Client: The target is riboflavin synthase from Gammaproteobacteria, possibly a single domain of it.

Target sequence: MKKIGIVDTAYSRVDMATVILNQFESQQRADCQPIELVRTTVPGHKELAVGALKLMEEQQCDVCIVLGWVGTKDSDHTSAHEAALAIAMAKVKVSRHILECFVFESHHDESELVEISKNRAKAHLNSALLLASDKEGYAVPSSIGDREGEPNAPVLECSQ

Starting minibinder, 83 residues: MDYAEIVLEGQLLLLEELKKHKGVDKKAVDEIIKEVKEAEKNPDSGFTERVKSIEKELKEVLEKNRGVKLPPSFQEVADIILS

Computed backbone of the complex, before any changes:
Amino acid sequence: MKKIGIVDTAYSRVDMATVILNQFESQQRADCQPIELVRTTVPGHKELAVGALKLMEEQQCDVCIVLGWVGTKDSDHTSAHEAALAIAMAKVKVSRHILECFVFESHHDESELVEISKNRAKAHLNSALLLASDKEGYAVPSSIGDREGEPNAPVLECSQ
Amino acid sequence: MDYAEIVLEGQLLLLEELKKHKGVDKKAVDEIIKEVKEAEKNPDSGFTERVKSIEKELKEVLEKNRGVKLPPSFQEVADIILS
Repeated sequence: MKKIGIVDTAYSRVDMATVILNQFESQQRADCQPIELVRTTVPGHKELAVGALKLMEEQQCDVCIVLGWVGTKDSDHTSAHEAALAIAMAKVKVSRHILECFVFESHHDESELVEISKNRAKAHLNSALLLASDKEGYAVPSSIGDREGEPNAPVLECSQ
Repeated sequence: MDYAEIVLEGQLLLLEELKKHKGVDKKAVDEIIKEVKEAEKNPDSGFTERVKSIEKELKEVLEKNRGVKLPPSFQEVADIILS
């Protein structure tokens, strides 16, 4: 059983984890290797890497998605930098994929934040599914990477 | 394990990787590794400040060794530290 961990913070204006969970439930995955999603919520950005490592150690997650929401304050940007460092260190330690889905309020118009957040969350789900379901296909997420934030991330189809 | 522990463990892994490369001052790196191991052994009230001090020393070593090719995951760490 392959497992995808989802780590979010209590500090987010869009519930990206629920978007991922709903998108996963809506997909057809007949004859695919079974995949389970495991979610945890941590207090803040600095704990995102802690949550990911716990899911990998305790829940045997093969891939984690960390979801960050960065407000406009300087302290929010500082905490995002600290999170990025700890996440990078965690990747070195475990040699497993930790995908980073960070939304910065300062990079987008307020009216676009919800749609951008949903699209990025779904795109990261597709990347995680590729990495978890096809051990030899780890090198093939370029279409998703080239279109980060696109509305319709491709649904992966498996042979029946 | 908490944030500071994750960072300290990653610092050790990066320092050990740097030692594998010709042209890196192994003595200077080994002195920093000793600080990491001492911090691991004595996680007292000054632990977070020692981790920050080690990060500063590691940044200086990385600046002196910008020509060293690191594996991609280690290079990502180095880039964040240097930023």

What is the site like?

Consultant: It is mostly helical. One stretch of the target presents K46, A49, V50 and L53. Another runs from H81 and E82, through a largely nonpolar patch including L85, A86, A88 and M89, to K91, V92 and K93. The starting binder meets these mainly with helices 1 and 4. All structures and outcomes here are in silico predictions, with binding judged by a model's interface score rather than measured.

Client: How does the mutant with K37→E in helix 2 and N42→K in a loop fare?

Consultant: It outperforms the start in silico and becomes the running best. Neither position keeps a contact with the target, before or after, so the interface doesn't explain the gain, and neither mutation can be credited alone.

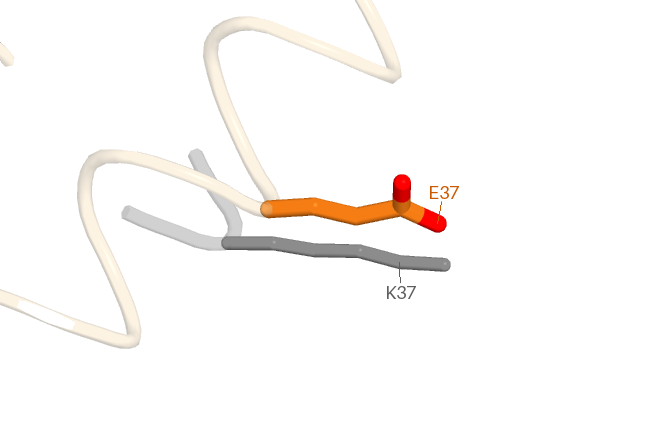
K37→E, with no target residue near enough to draw; close-ups show the old side chain in gray, the new in orange and target residues in blue. In every panel, a dashed line is a polar contact in that particular model; the discussion ignores those that don't recur across predictions.

Client: What about Y3→A, in helix 1?

Consultant: The calculation strongly disfavors it. Y3 rests against the target's K46, E82 and A86 and hydrogen-bonds to the E82 backbone, while alanine reaches only K46. Elsewhere, binder I6 gains target M89 and binder K52 forms a salt bridge with E82, but binder E9 stops packing against K93. A methyl group is probably too little to fill the ring's place.

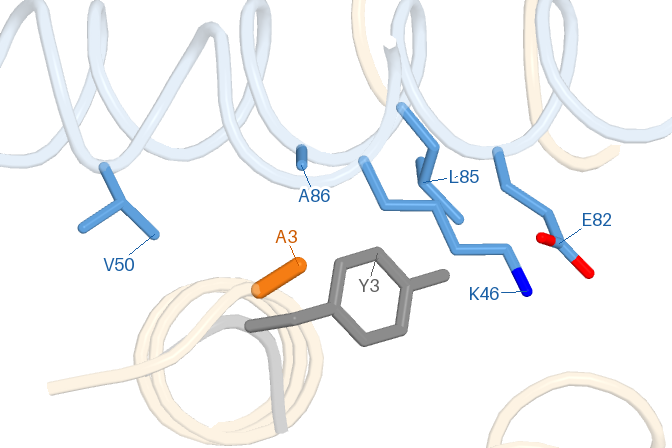
Y3→A with target residues K46, V50, E82, L85 and A86.

Client: And Y3→S together with I6→F, also in helix 1?

Consultant: This is expected to be a far weaker binder than the running best. The model cannot place it reliably. I6 normally nestles among the target's A49, V50, L53 and A86, where phenylalanine may be too bulky, but losing the ring at position 3 could be enough by itself.

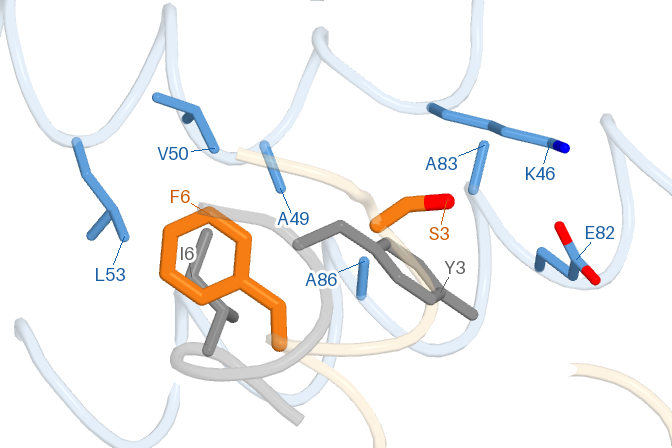
I6→F and Y3→S with target residues including K46, A49, V50, L53, E82 and A86.

Client: Take D2→N at the N-terminal end, with I80→L and I81→N in helix 4.

Consultant: That mutant is far inferior by the score, and its docking is uncertain. In the running best, D2 grazes target V50, I80 lies against A84 and L85, and I81 brushes L85 and M89. Reshaping I80 or putting a polar amide beside that nonpolar patch might be responsible, but the effects can't be separated.

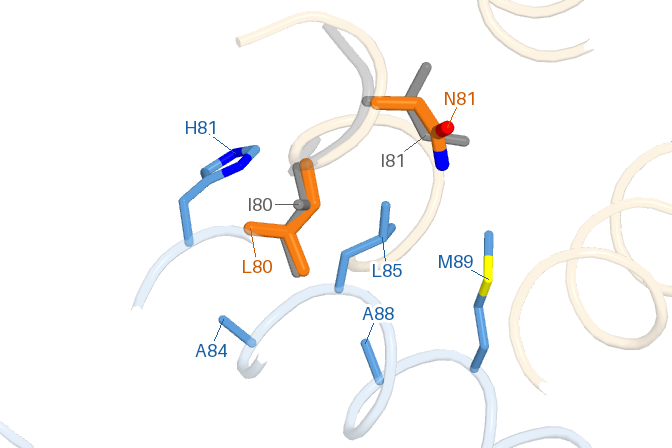
I80→L and I81→N with target residues H81, A84, L85, A88 and M89.

Client: What happens with D2→V and Y3→D?

Consultant: The pair is predicted to impair binding severely, and no dependable arrangement emerges. Aspartate removes the ring and would bring a negative charge near the target's E82, a plausible cause. What valine does near target V50 is unknown.

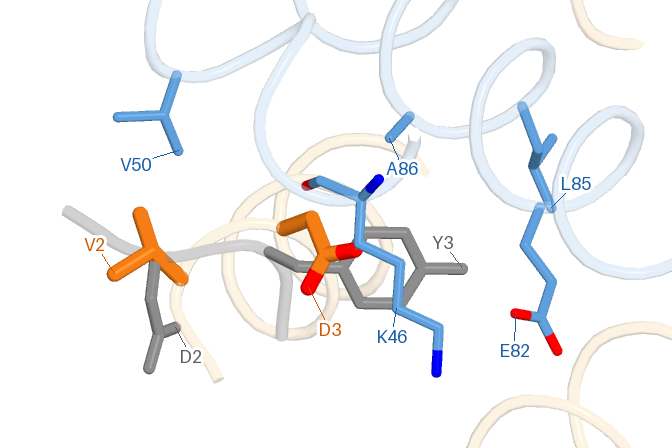
Y3→D and D2→V with target residues K46, V50, E82, L85 and A86.

Client: How about V77→E, in helix 4?

Consultant: It underperforms the running best by a wide margin in silico. V77 sits against the target's A88 and M89. The mutant docks differently, and its glutamate finds no lasting partner. Burying a charge on that nonpolar surface is probably too costly.

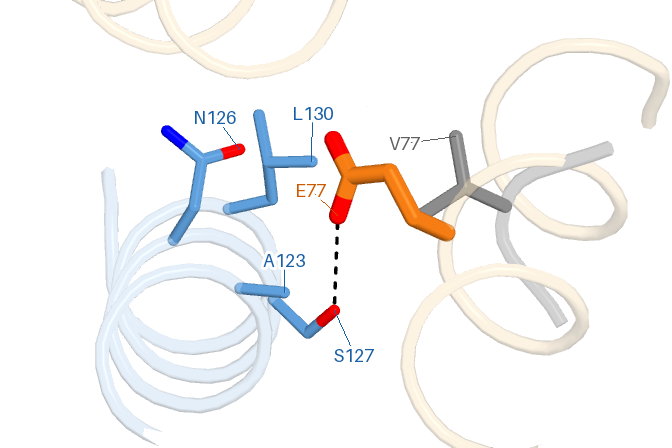
V77→E, with the old binder overlaid on the mutant's pose, and target residues A123, N126, S127 and L130.

Client: Suppose Y3→A is paired with E76→G in helix 4.

Consultant: The result is heavily disfavored by the calculation. A3 again touches only target K46, and glycine gives up E76's contact with target A88 and its salt bridge to K91. Binder I6 picks up M89 and A90, binder K52 pairs with E82, and binder E9 loses its packing against K93. Glycine may also loosen the helix, but Y3→A already causes a large drop, so its share is unclear.

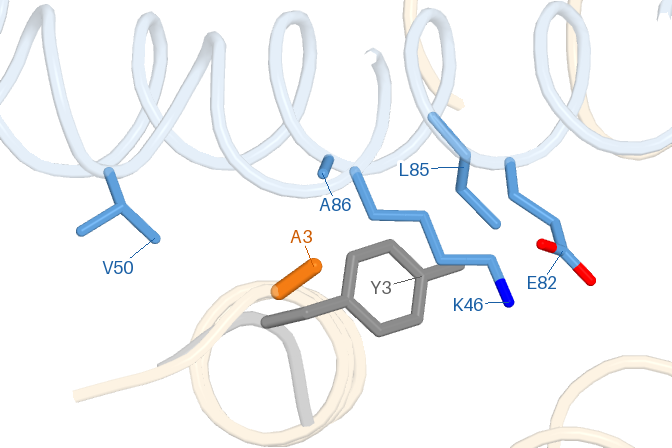
Y3→A with target residues K46, V50, E82, L85 and A86.

Client: What of E9→R and L13→Q, both in helix 1?

Consultant: This mutant is inferior to the running best by the score. E9 lies along the target's K93 and forms a salt bridge with it, whereas arginine, positive like the lysine, makes no sustained contact. Q13 still meets target V92, as L13 does, but is more polar. Either mutation could contribute.

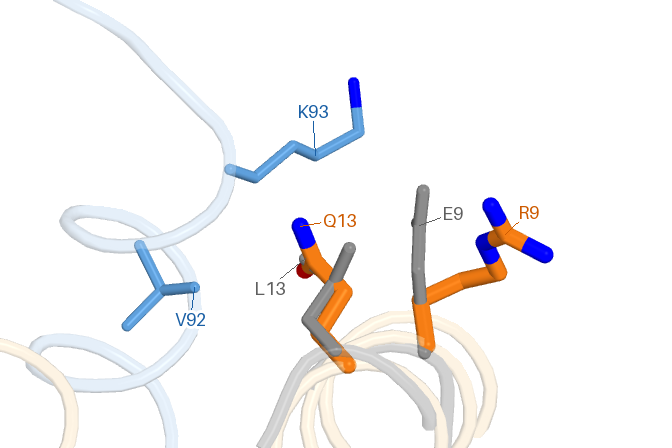
L13→Q and E9→R with target residues V92 and K93.

Client: And the combination of Y3→D, E9→D and E76→Y?

Consultant: A much weaker binder is expected, with no trustworthy placement on the target. The mutations remove the ring beside target K46 and E82, shorten the acid facing K93, and take away the charge that pairs with K91. No single one can be blamed from this mutant.

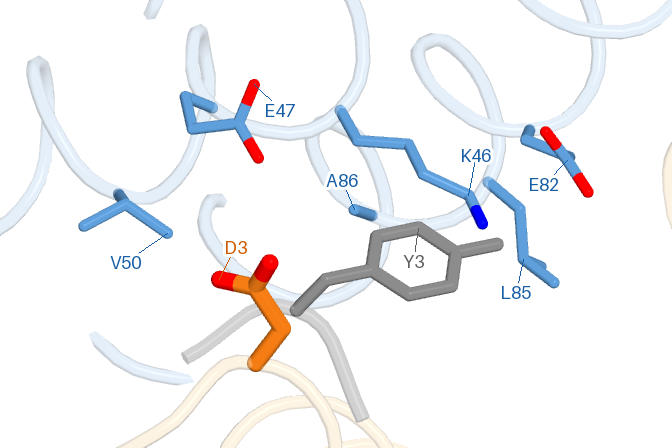
Y3→D, with the mutant overlaid on the earlier design's pose, and target residues K46, E47, V50, E82, L85 and A86.

Client: What does E9→D do by itself?

Consultant: It is predicted to impair binding greatly. Aspartate keeps the salt bridge to target K93 but no longer packs against it. Glutamate's extra length may matter, and aspartate is also a poorer helix former. Still, the mutant carrying R9 loses both interactions and drops less, so contacts don't fully explain the size.

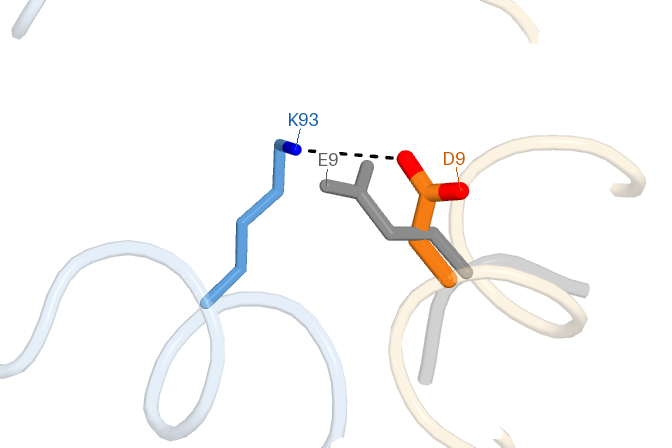
E9→D with target residue K93.

Client: How does F74→L, in helix 4, compare?

Consultant: It is far inferior by the score. Leucine still touches the target's V92, as phenylalanine does, but binder L13 loses its contact with V92 and binder E9 its packing against K93. The larger ring may hold the neighboring part of helix 1 in position.

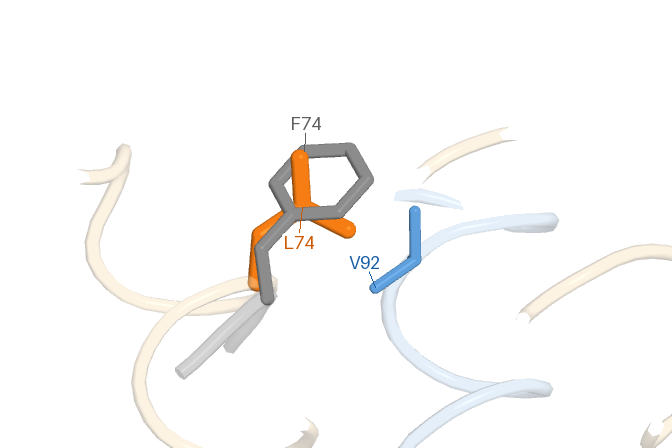
F74→L with target residue V92.

Client: What about I81→M?

Consultant: The calculation favors it, and it becomes the running best, keeping K37→E and N42→K. Both side chains only skim the target's L85 and M89, so the contacts show no clear cause. Flexible, unbranched methionine may settle more comfortably beside that nonpolar patch.

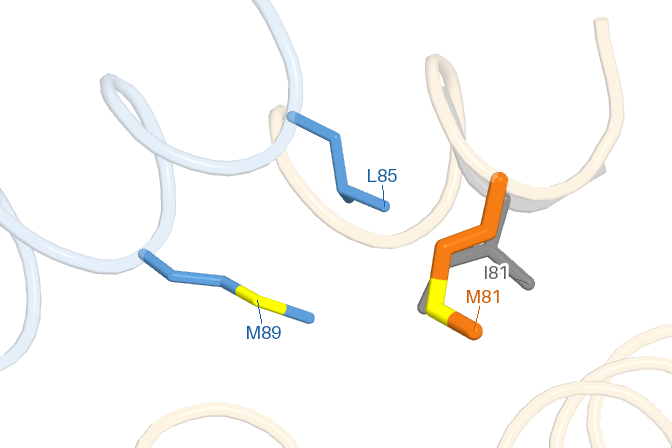
I81→M with target residues L85 and M89.

Client: Now Y3→H, with K52→Y and E55→M in helix 3?

Consultant: This mutant outperforms the running best in silico and replaces it, so all three mutations carry forward. H3 stays against the target's K46 and E82, loses A86, and hydrogen-bonds to the backbone of K46 instead of E82. Y52 hydrogen-bonds to E82, where K52 has no stable contact. M55 rests on target L85, which E55 only grazes, and binder M81 now presses against L85 too. Keeping a ring at position 3 while covering that leucine better may explain the gain, though no mutation is isolated.

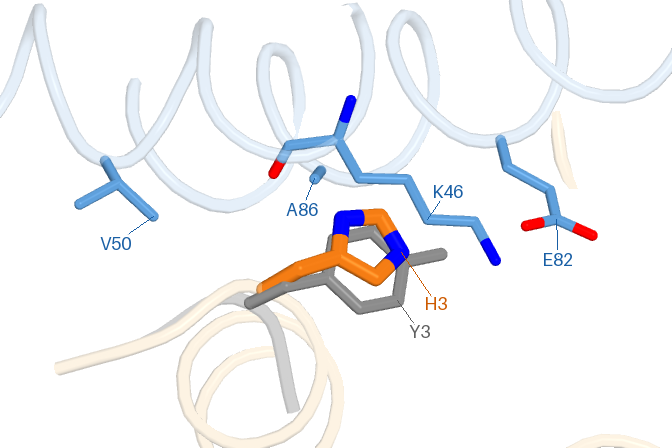
Y3→H with target residues K46, V50, E82 and A86.

Client: From there, what do E9→Y and M81→R give?

Consultant: They are expected to make a far weaker binder, one the model cannot position with confidence. Tyrosine cannot form E9's salt bridge with target K93, and arginine puts a charge where M81 covers target L85. Both are plausible costs.

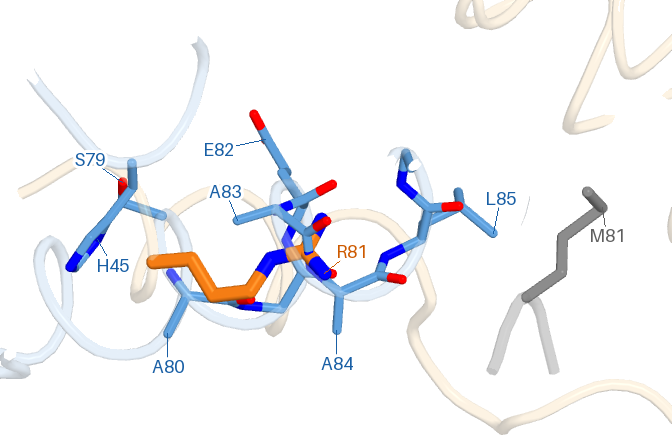
M81→R, with the mutant overlaid on the earlier design's pose, and nearby target residues including H81, E82, A84, L85 and A86.

Client: And G10→A, in helix 1?

Consultant: It underperforms the running best dramatically in silico, with no reliable docking. G10 makes only glancing contact with the target's M89. Alanine usually suits a helix better than glycine, so the inference is that even a methyl group lacks room here.

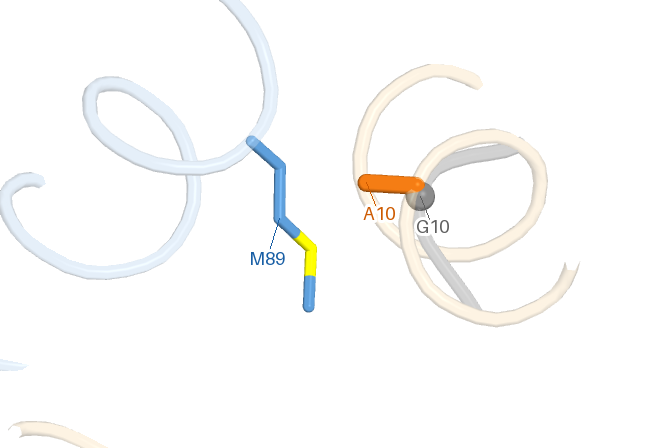
G10→A with target residue M89.

Client: What about H3→S, I6→A and E76→P?

Consultant: The calculation disfavors that mutant sharply and leaves its placement unresolved. Serine removes the ring beside target K46 and E82, and alanine shrinks the side chain among A49, V50, L53 and A86. Proline forfeits the salt bridge to K91 and may distort helix 4. Their shares can't be told apart.

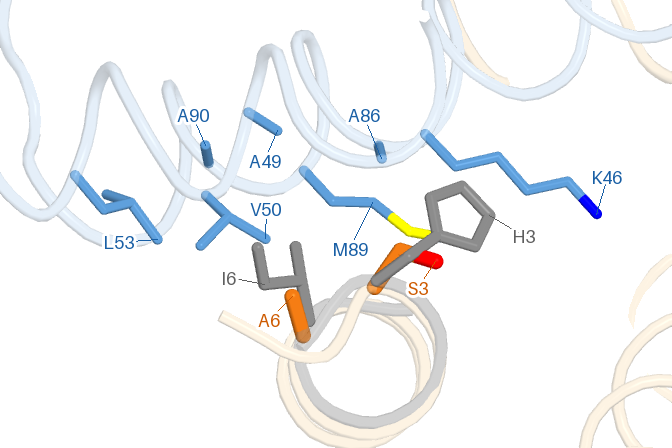
I6→A and H3→S, with the mutant overlaid on the earlier design's pose, and target residues K46, A49, V50, L53, A86, M89 and A90.

Client: Which design is best overall?

Consultant: The one carrying Y3→H, K37→E, N42→K, K52→Y, E55→M and I81→M. It is far superior to the start by the score, and its interface is predicted with confidence.

Final sequence: MDHAEIVLEGQLLLLEELKKHKGVDKKAVDEIIKEVEEAEKKPDSGFTERVYSIMKELKEVLEKNRGVKLPPSFQEVADIMLS

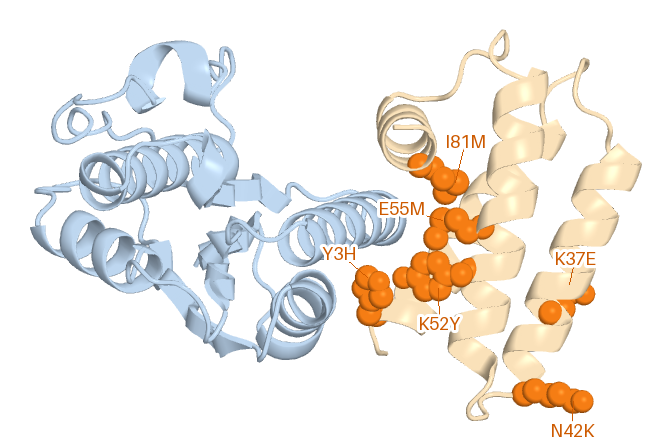
The final complex, with the target in pale blue, the binder in pale orange and side chains that differ from the start as orange spheres.

Client: So what does this target want from a binder?

Consultant: The predictions favor a nonpolar center with polar partners at its edges. In the best design, binder I6 fits among the target's A49, V50, L53 and A86, V7 meets M89, and V77 covers A88 and M89. Binder M55, I80 and M81 gather around L85, while L13 and F74 meet V92.

At the edges, they favor a ring at binder position 3, tyrosine or histidine, against target K46 and E82, and glutamate at position 9 for K93. The best design also pairs binder E76 with K91, despite the like charge of target E100 nearby, and hydrogen-bonds binder Y52 to E82 and binder I80 and S83 to H81. Those roles are not tested in isolation.

The clearest things to avoid in the binder are shrinking position 3 to alanine, shortening E9, trading F74 for leucine, putting an acid at 77 and adding even a methyl group at G10. Polar or charged residues at 81 also look unfavorable, though that evidence comes only from combined mutations.